# Design review: a minibinder for a Lachnospiraceae helix-turn-helix protein

The binder covers the two ends of its target, a helix-turn-helix protein from Lachnospiraceae: the N-terminal loop, and the C-terminal helix with the loop leading into it. All structures, gains, losses and ties described here are computed, not measured.

Target: MDYLWDLPSDVTKRLASRMKNIRKRKKLTQKQLAGRSNVSYATLRKFESSGQISLESFVKLTMELGLVNEINELFTKPVYNSIEEVINESK

Starting binder, 89 residues: SDALVKEIMDSLALIQNESDKFTAETLEKMIDHVTRQAYENQRLVRLELAKYPVGSEEWKAIMAKAKADNEDISANIEKAKAILEAAKQ

The binder's helix 2 spans both patches, while its helix 3 lies against target Met1, Leu4 and Trp5. Each design is compared with the working design, the best so far. Residues are the binder's unless labelled as the target's.

Design 1. The Asp32His + Tyr39Ile + Ile77Tyr change seems, in the model, to hurt badly. Originally Asp32 forms a salt bridge with target Lys77, Tyr39 grazes target Met1 and Tyr3, and Ile77 rests on target Met1. The mutant cannot be placed reliably, so its contacts offer no explanation.

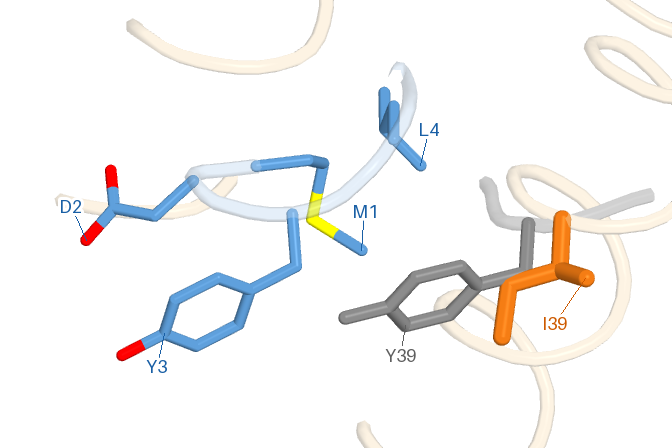
Tyr39Ile near target Met1 to Leu4, with the old side chain gray, the new one orange and target residues blue. Each close-up shows one of several predicted models, with close polar atoms joined by dashes; only those that persist from model to model count as bonds in the text.

Design 2. Binding after Thr26Ser + Met30Leu is predicted to be weaker. On helix 2, Ser26 loses threonine's hydrogen bond to target Ser90, and Leu30 keeps target Ile83 and Val86 but misses Ile87. Both side chains may be too short for this helical face.

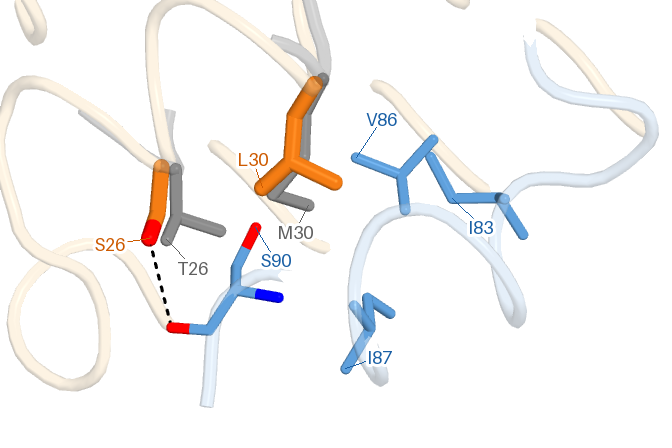
Met30Leu and Thr26Ser beside target Ile83, Val86, Ile87 and Ser90.

Design 3. Following Lys29Pro, the modelled complex is about equally stable. Proline sits against target Val86, which lysine only brushed. Thr26 gains target Ile87 but loses its hydrogen bond to target Ser90, so the effects may cancel.

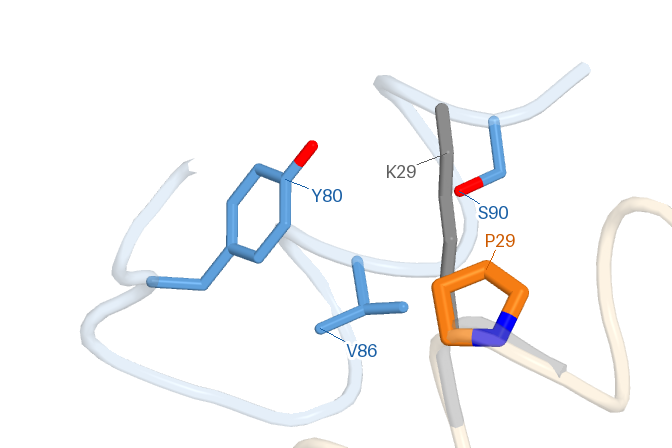
Lys29Pro near target Tyr80, Val86 and Ser90.

Design 4. The Met9Leu + Gln42Gly change is predicted to do little. Position 9 stays off the interface. Glycine gives up glutamine's packing and backbone hydrogen bond at target Leu4, while Thr35, Ala38 and Tyr39 settle on target Tyr3, perhaps compensating.

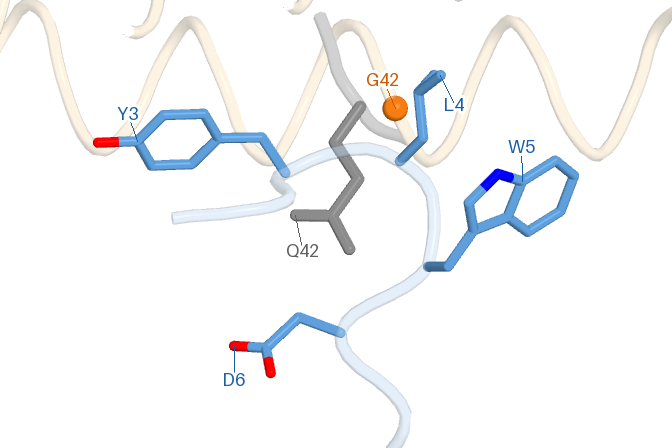
Gln42Gly beside target Tyr3 to Asp6.

Design 5. Binding after Asp32Glu + Arg36Glu is computed to be weaker. Glu32 keeps the salt bridge to target Lys77, but Glu36 loses arginine's hydrogen bond to the backbone of target Pro78. A carboxylate cannot donate that bond, making position 36 the likelier cause, though neither mutation is tested alone.

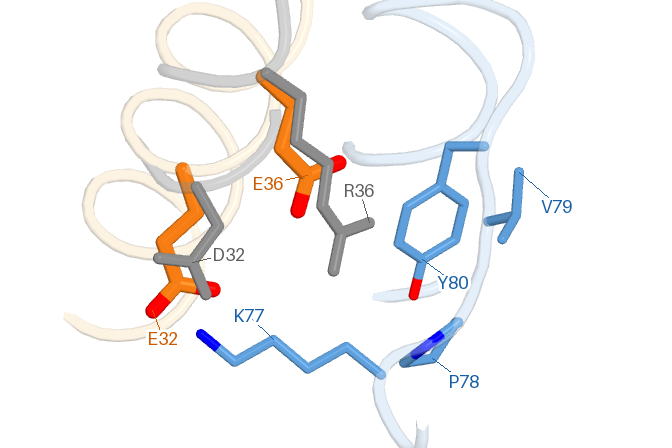
Arg36Glu and Asp32Glu near target Lys77 to Tyr80.

Design 6. Following Tyr39Met + Arg46Tyr, the predicted complex is much less stable. The pair removes the ring near target Tyr3 and the arginine that hydrogen-bonds to the backbone of target Asp6. No dependable binding geometry emerges to show which matters.

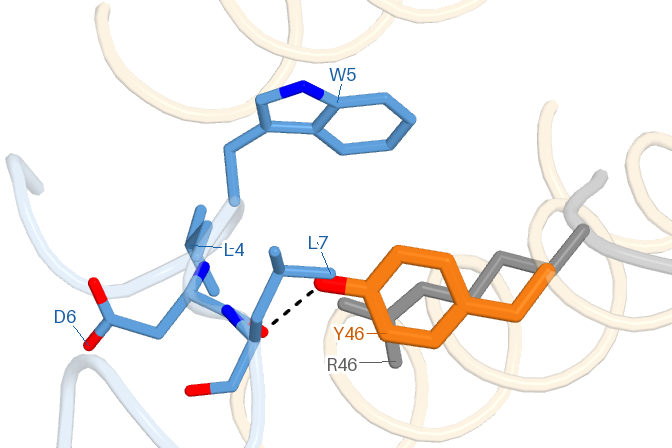
Arg46Tyr beside target Leu4 to Leu7.

Design 7. The Glu78Lys change seems to do nothing to predicted binding. Neither side chain at this helix 3 position holds a contact with the target, which probably explains why reversing the charge is tolerated.

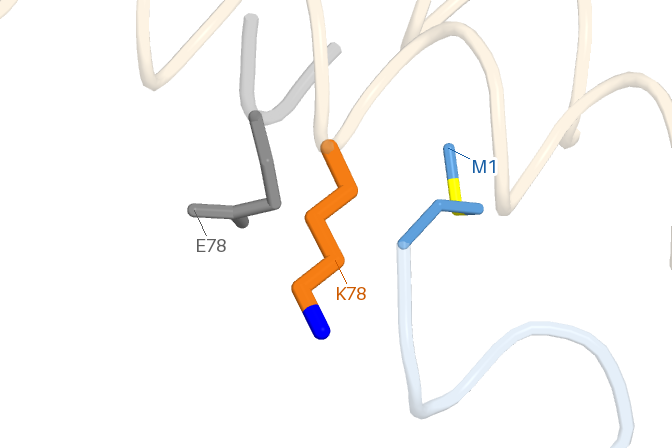
Glu78Lys with target Met1.

Design 8. Binding after Ile77Leu + Glu78Phe is predicted to be about the same. Leu77 lets go of target Met1 and Phe78 finds no partner, suggesting that this end of helix 3 contributes little.

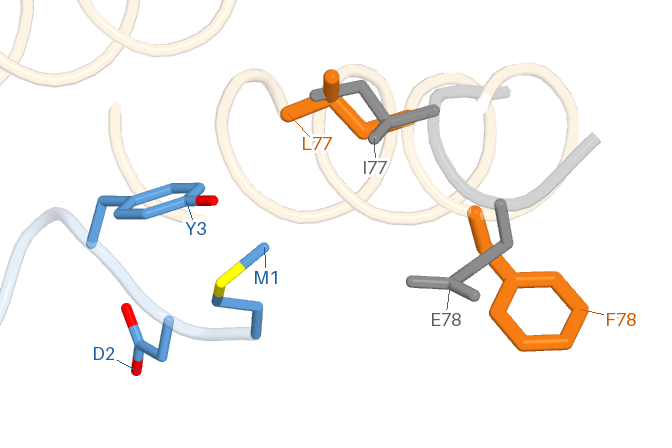
Ile77Leu and Glu78Phe near target Met1, Asp2 and Tyr3.

Design 9. Following Gln42Met, the modelled complex is more stable. Methionine trades the hydrogen bond to target Leu4 for packing against both target Leu4 and Trp5. Tyr39 gains target Tyr3, while Val45 loses target Trp5. A flexible nonpolar chain plausibly suits this greasy patch better than an amide. This becomes the working design.

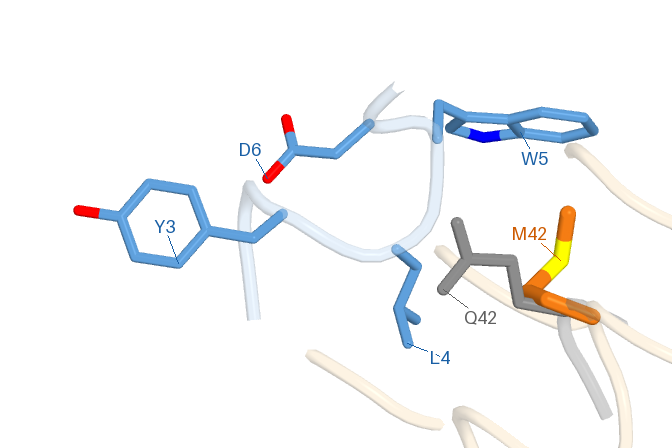
Gln42Met beside target Tyr3, Leu4, Trp5 and Asp6.

Design 10. The Lys29Pro + Tyr39Phe change seems to help predicted binding. Pro29 again meets target Val86, and Phe39 keeps tyrosine's contacts with target Met1, Tyr3 and Leu4. Shedding the hydroxyl may suit these nonpolar neighbours. Proline alone was neutral earlier, but phenylalanine is never isolated, so the gain belongs to the pair. Both are carried forward.

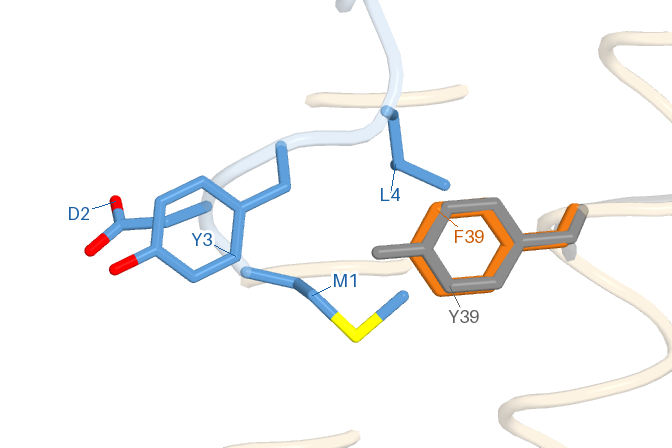
Tyr39Phe against target Met1 to Leu4.

Design 11. Binding after Arg36Tyr + Phe39Asn is predicted to be far weaker. Tyr36 rests on target Val79, as arginine does in the working design. The small, polar Asn39 abandons target Met1, Tyr3 and Leu4, and Met42 slips off target Trp5, pointing toward the missing ring as a cause.

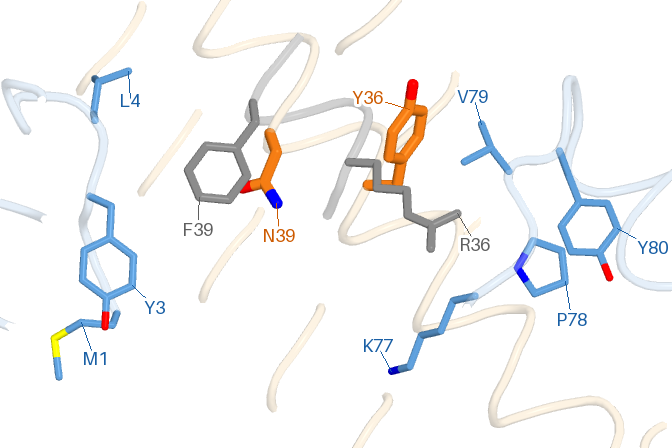
Phe39Asn and Arg36Tyr with target Met1, Tyr3, Leu4 and Lys77 to Tyr80.

Design 12. Following Gln16Leu + Asp20Glu + Asn70Lys, the computed complex is less stable. The helix 1 positions stay clear of the target. On helix 3, Lys70 keeps asparagine's contact with target Leu4 and adds Trp5, but forms no salt bridge. An unpaired charge beside nonpolar residues may be costly.

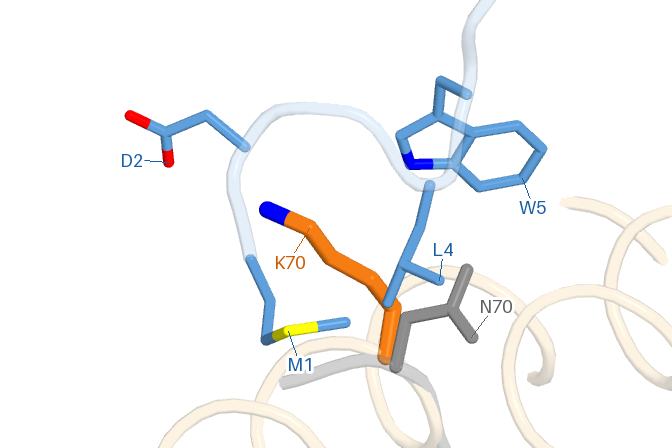
Asn70Lys near target Met1, Asp2, Leu4 and Trp5.

Design 13. The Ala38Lys + Phe39Trp change is predicted to hurt greatly. Alanine lay just beside target Met1 and Leu4, and phenylalanine packed there; neither replacement keeps a steady contact. Thr35 and Ser74 also lose target Met1. The added bulk may not fit against this loop.

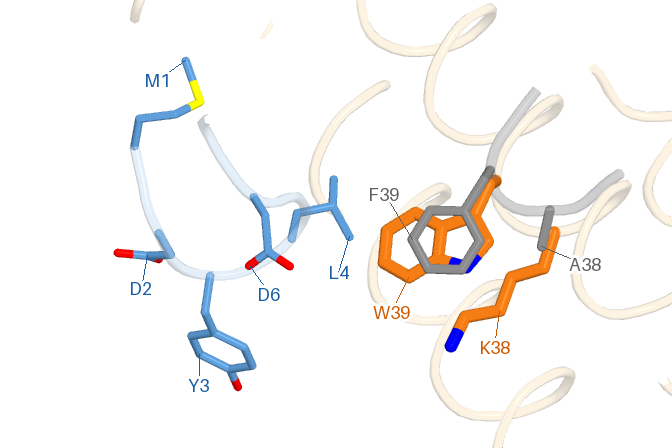
Phe39Trp and Ala38Lys near target Met1 to Leu4 and Asp6.

Design 14. Binding after Asp32Ser + Ser74Phe is modelled as much weaker. Ser32 loses the salt bridge to target Lys77. Phe74 still touches target Met1 but cannot make serine's hydrogen bond to its backbone, and Thr35, Phe39 and Ile77 all lose that target residue. Either mutation could be responsible.

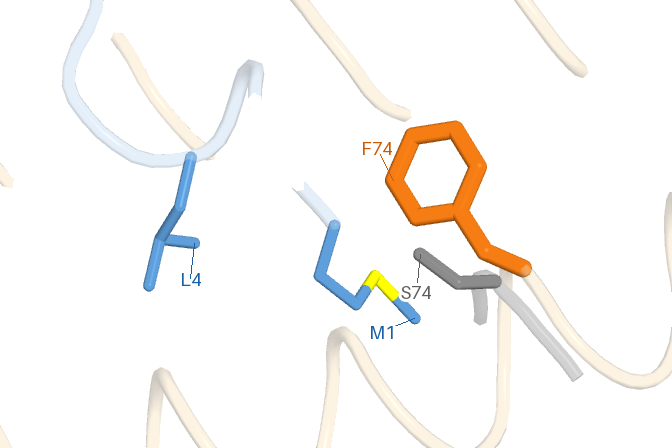
Ser74Phe beside target Met1 and Leu4.

Design 15. Following Asp20Glu + Lys67Met + Asp72Glu, the predicted complex is about equally stable. Positions 20 and 72 remain off the interface. Met67 lies against target Trp5, which lysine scarcely reached, but the added contact brings no clear gain.

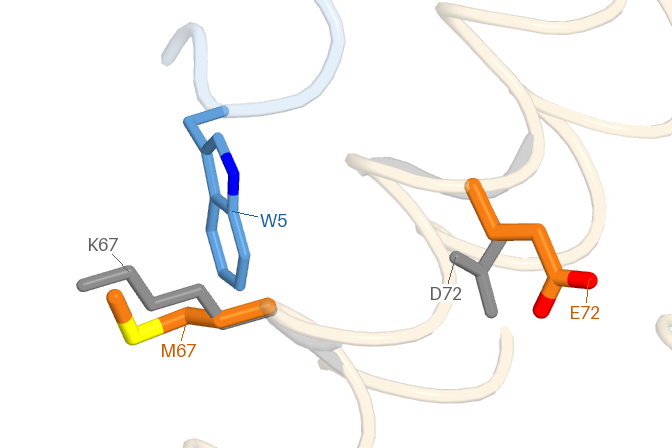
Lys67Met and Asp72Glu with target Trp5.

Design 16. The Arg36Met + Phe39Asn change seems to hurt predicted binding severely. Met36 only skims target Val79 and Tyr80, and Asn39 retains just a glancing contact with target Leu4. A second large loss with Asn39, beside a different residue 36, strengthens the case for the ring.

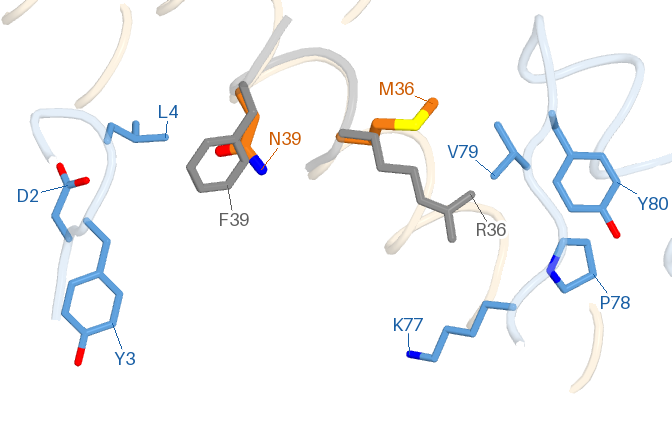
Phe39Asn and Arg36Met near target Asp2 to Leu4 and Lys77 to Tyr80.

Design 17. Binding after Asn70Lys alone is predicted to be weaker. Lysine again covers target Leu4 and Trp5 without an acidic partner. This mutation could therefore account for the loss in design 12.

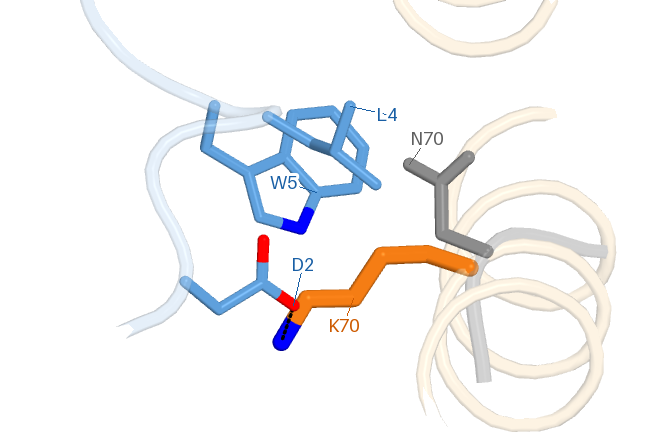
Asn70Lys beside target Asp2, Leu4 and Trp5.

Design 18. Following Thr23Ser + Lys67Met + Asn70Lys, the modelled complex is more stable. Lys70 now forms a salt bridge with target Asp2, and Met67 and Val45 pack against target Trp5. Ser23, in a loop, only grazes target Lys91, whose backbone gains a hydrogen bond from Thr26. Pairing the charge may be what makes Lys70 useful, perhaps helped by removing the nearby Lys67, but Ser23 is never tested separately. All three enter the working design.

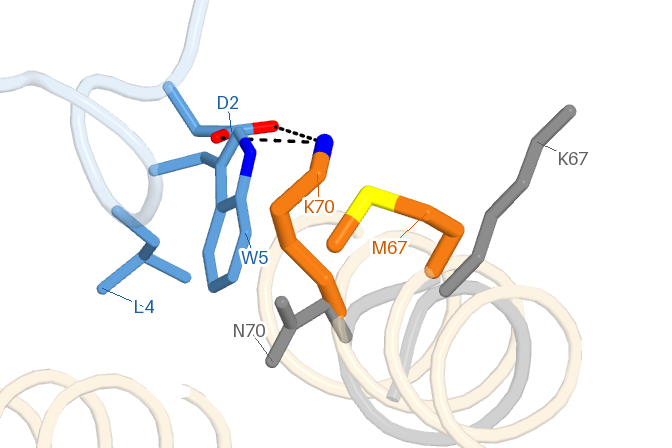
Asn70Lys and Lys67Met with target Asp2, Leu4 and Trp5.

Design 19. The Glu25Gln change is predicted to make little difference. Glutamine hydrogen-bonds to the backbone of target Ser90, which glutamate hardly reached. The bond may be too exposed to water to add much, and the mutation is not kept.

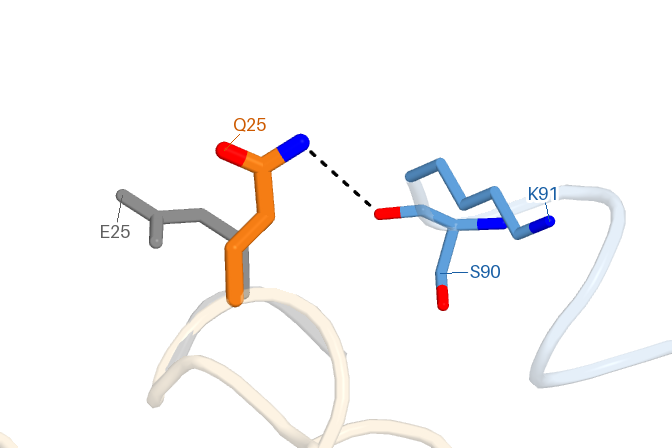
Glu25Gln beside target Ser90 and Lys91.

The best overall is design 18, carrying Thr23Ser + Lys29Pro + Tyr39Phe + Gln42Met + Lys67Met + Asn70Lys. It is predicted to bind far better than the starting binder, with a confidently modelled interface.

Final binder: SDALVKEIMDSLALIQNESDKFSAETLEPMIDHVTRQAFENMRLVRLELAKYPVGSEEWKAIMAKAMADKEDISANIEKAKAILEAAKQ

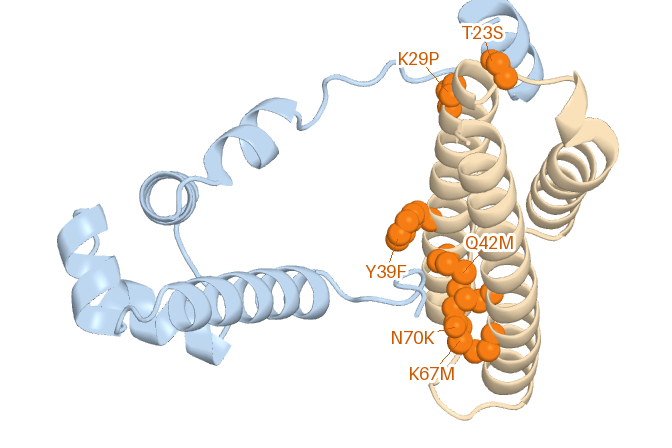
The final complex, with the target pale blue, the binder pale orange and side chains that differ from the start as orange spheres.

The predictions favor nonpolar cover for the target's N-terminal loop: phenylalanine at 39 on target Tyr3 and Leu4, a small residue at 38, and methionine at 42 across target Leu4 and Trp5. Val45, Arg46, Leu49, Met63 and Met67 also surround target Trp5. Lysine at 70 is favored only in the combination where it pairs with target Asp2, which also accepts a hydrogen bond from Ser74.

On the target's C-terminal helix, Phe22, Thr26, Pro29, Met30 and His33 cover target Ile83, Val86 and Ile87, and the predictions favor keeping the Thr26 and Met30 pair. They also support an acid at 32 facing target Lys77, and arginine at 36.

The models argue against an unpaired lysine at 70, added bulk at 38 or 74, and anything but phenylalanine or tyrosine among the residues tried at 39. Only the lysine is tested alone, so the other warnings rest on combinations. Extra contacts do not by themselves improve predicted binding, and mutations at positions away from the target, such as 78, show little effect.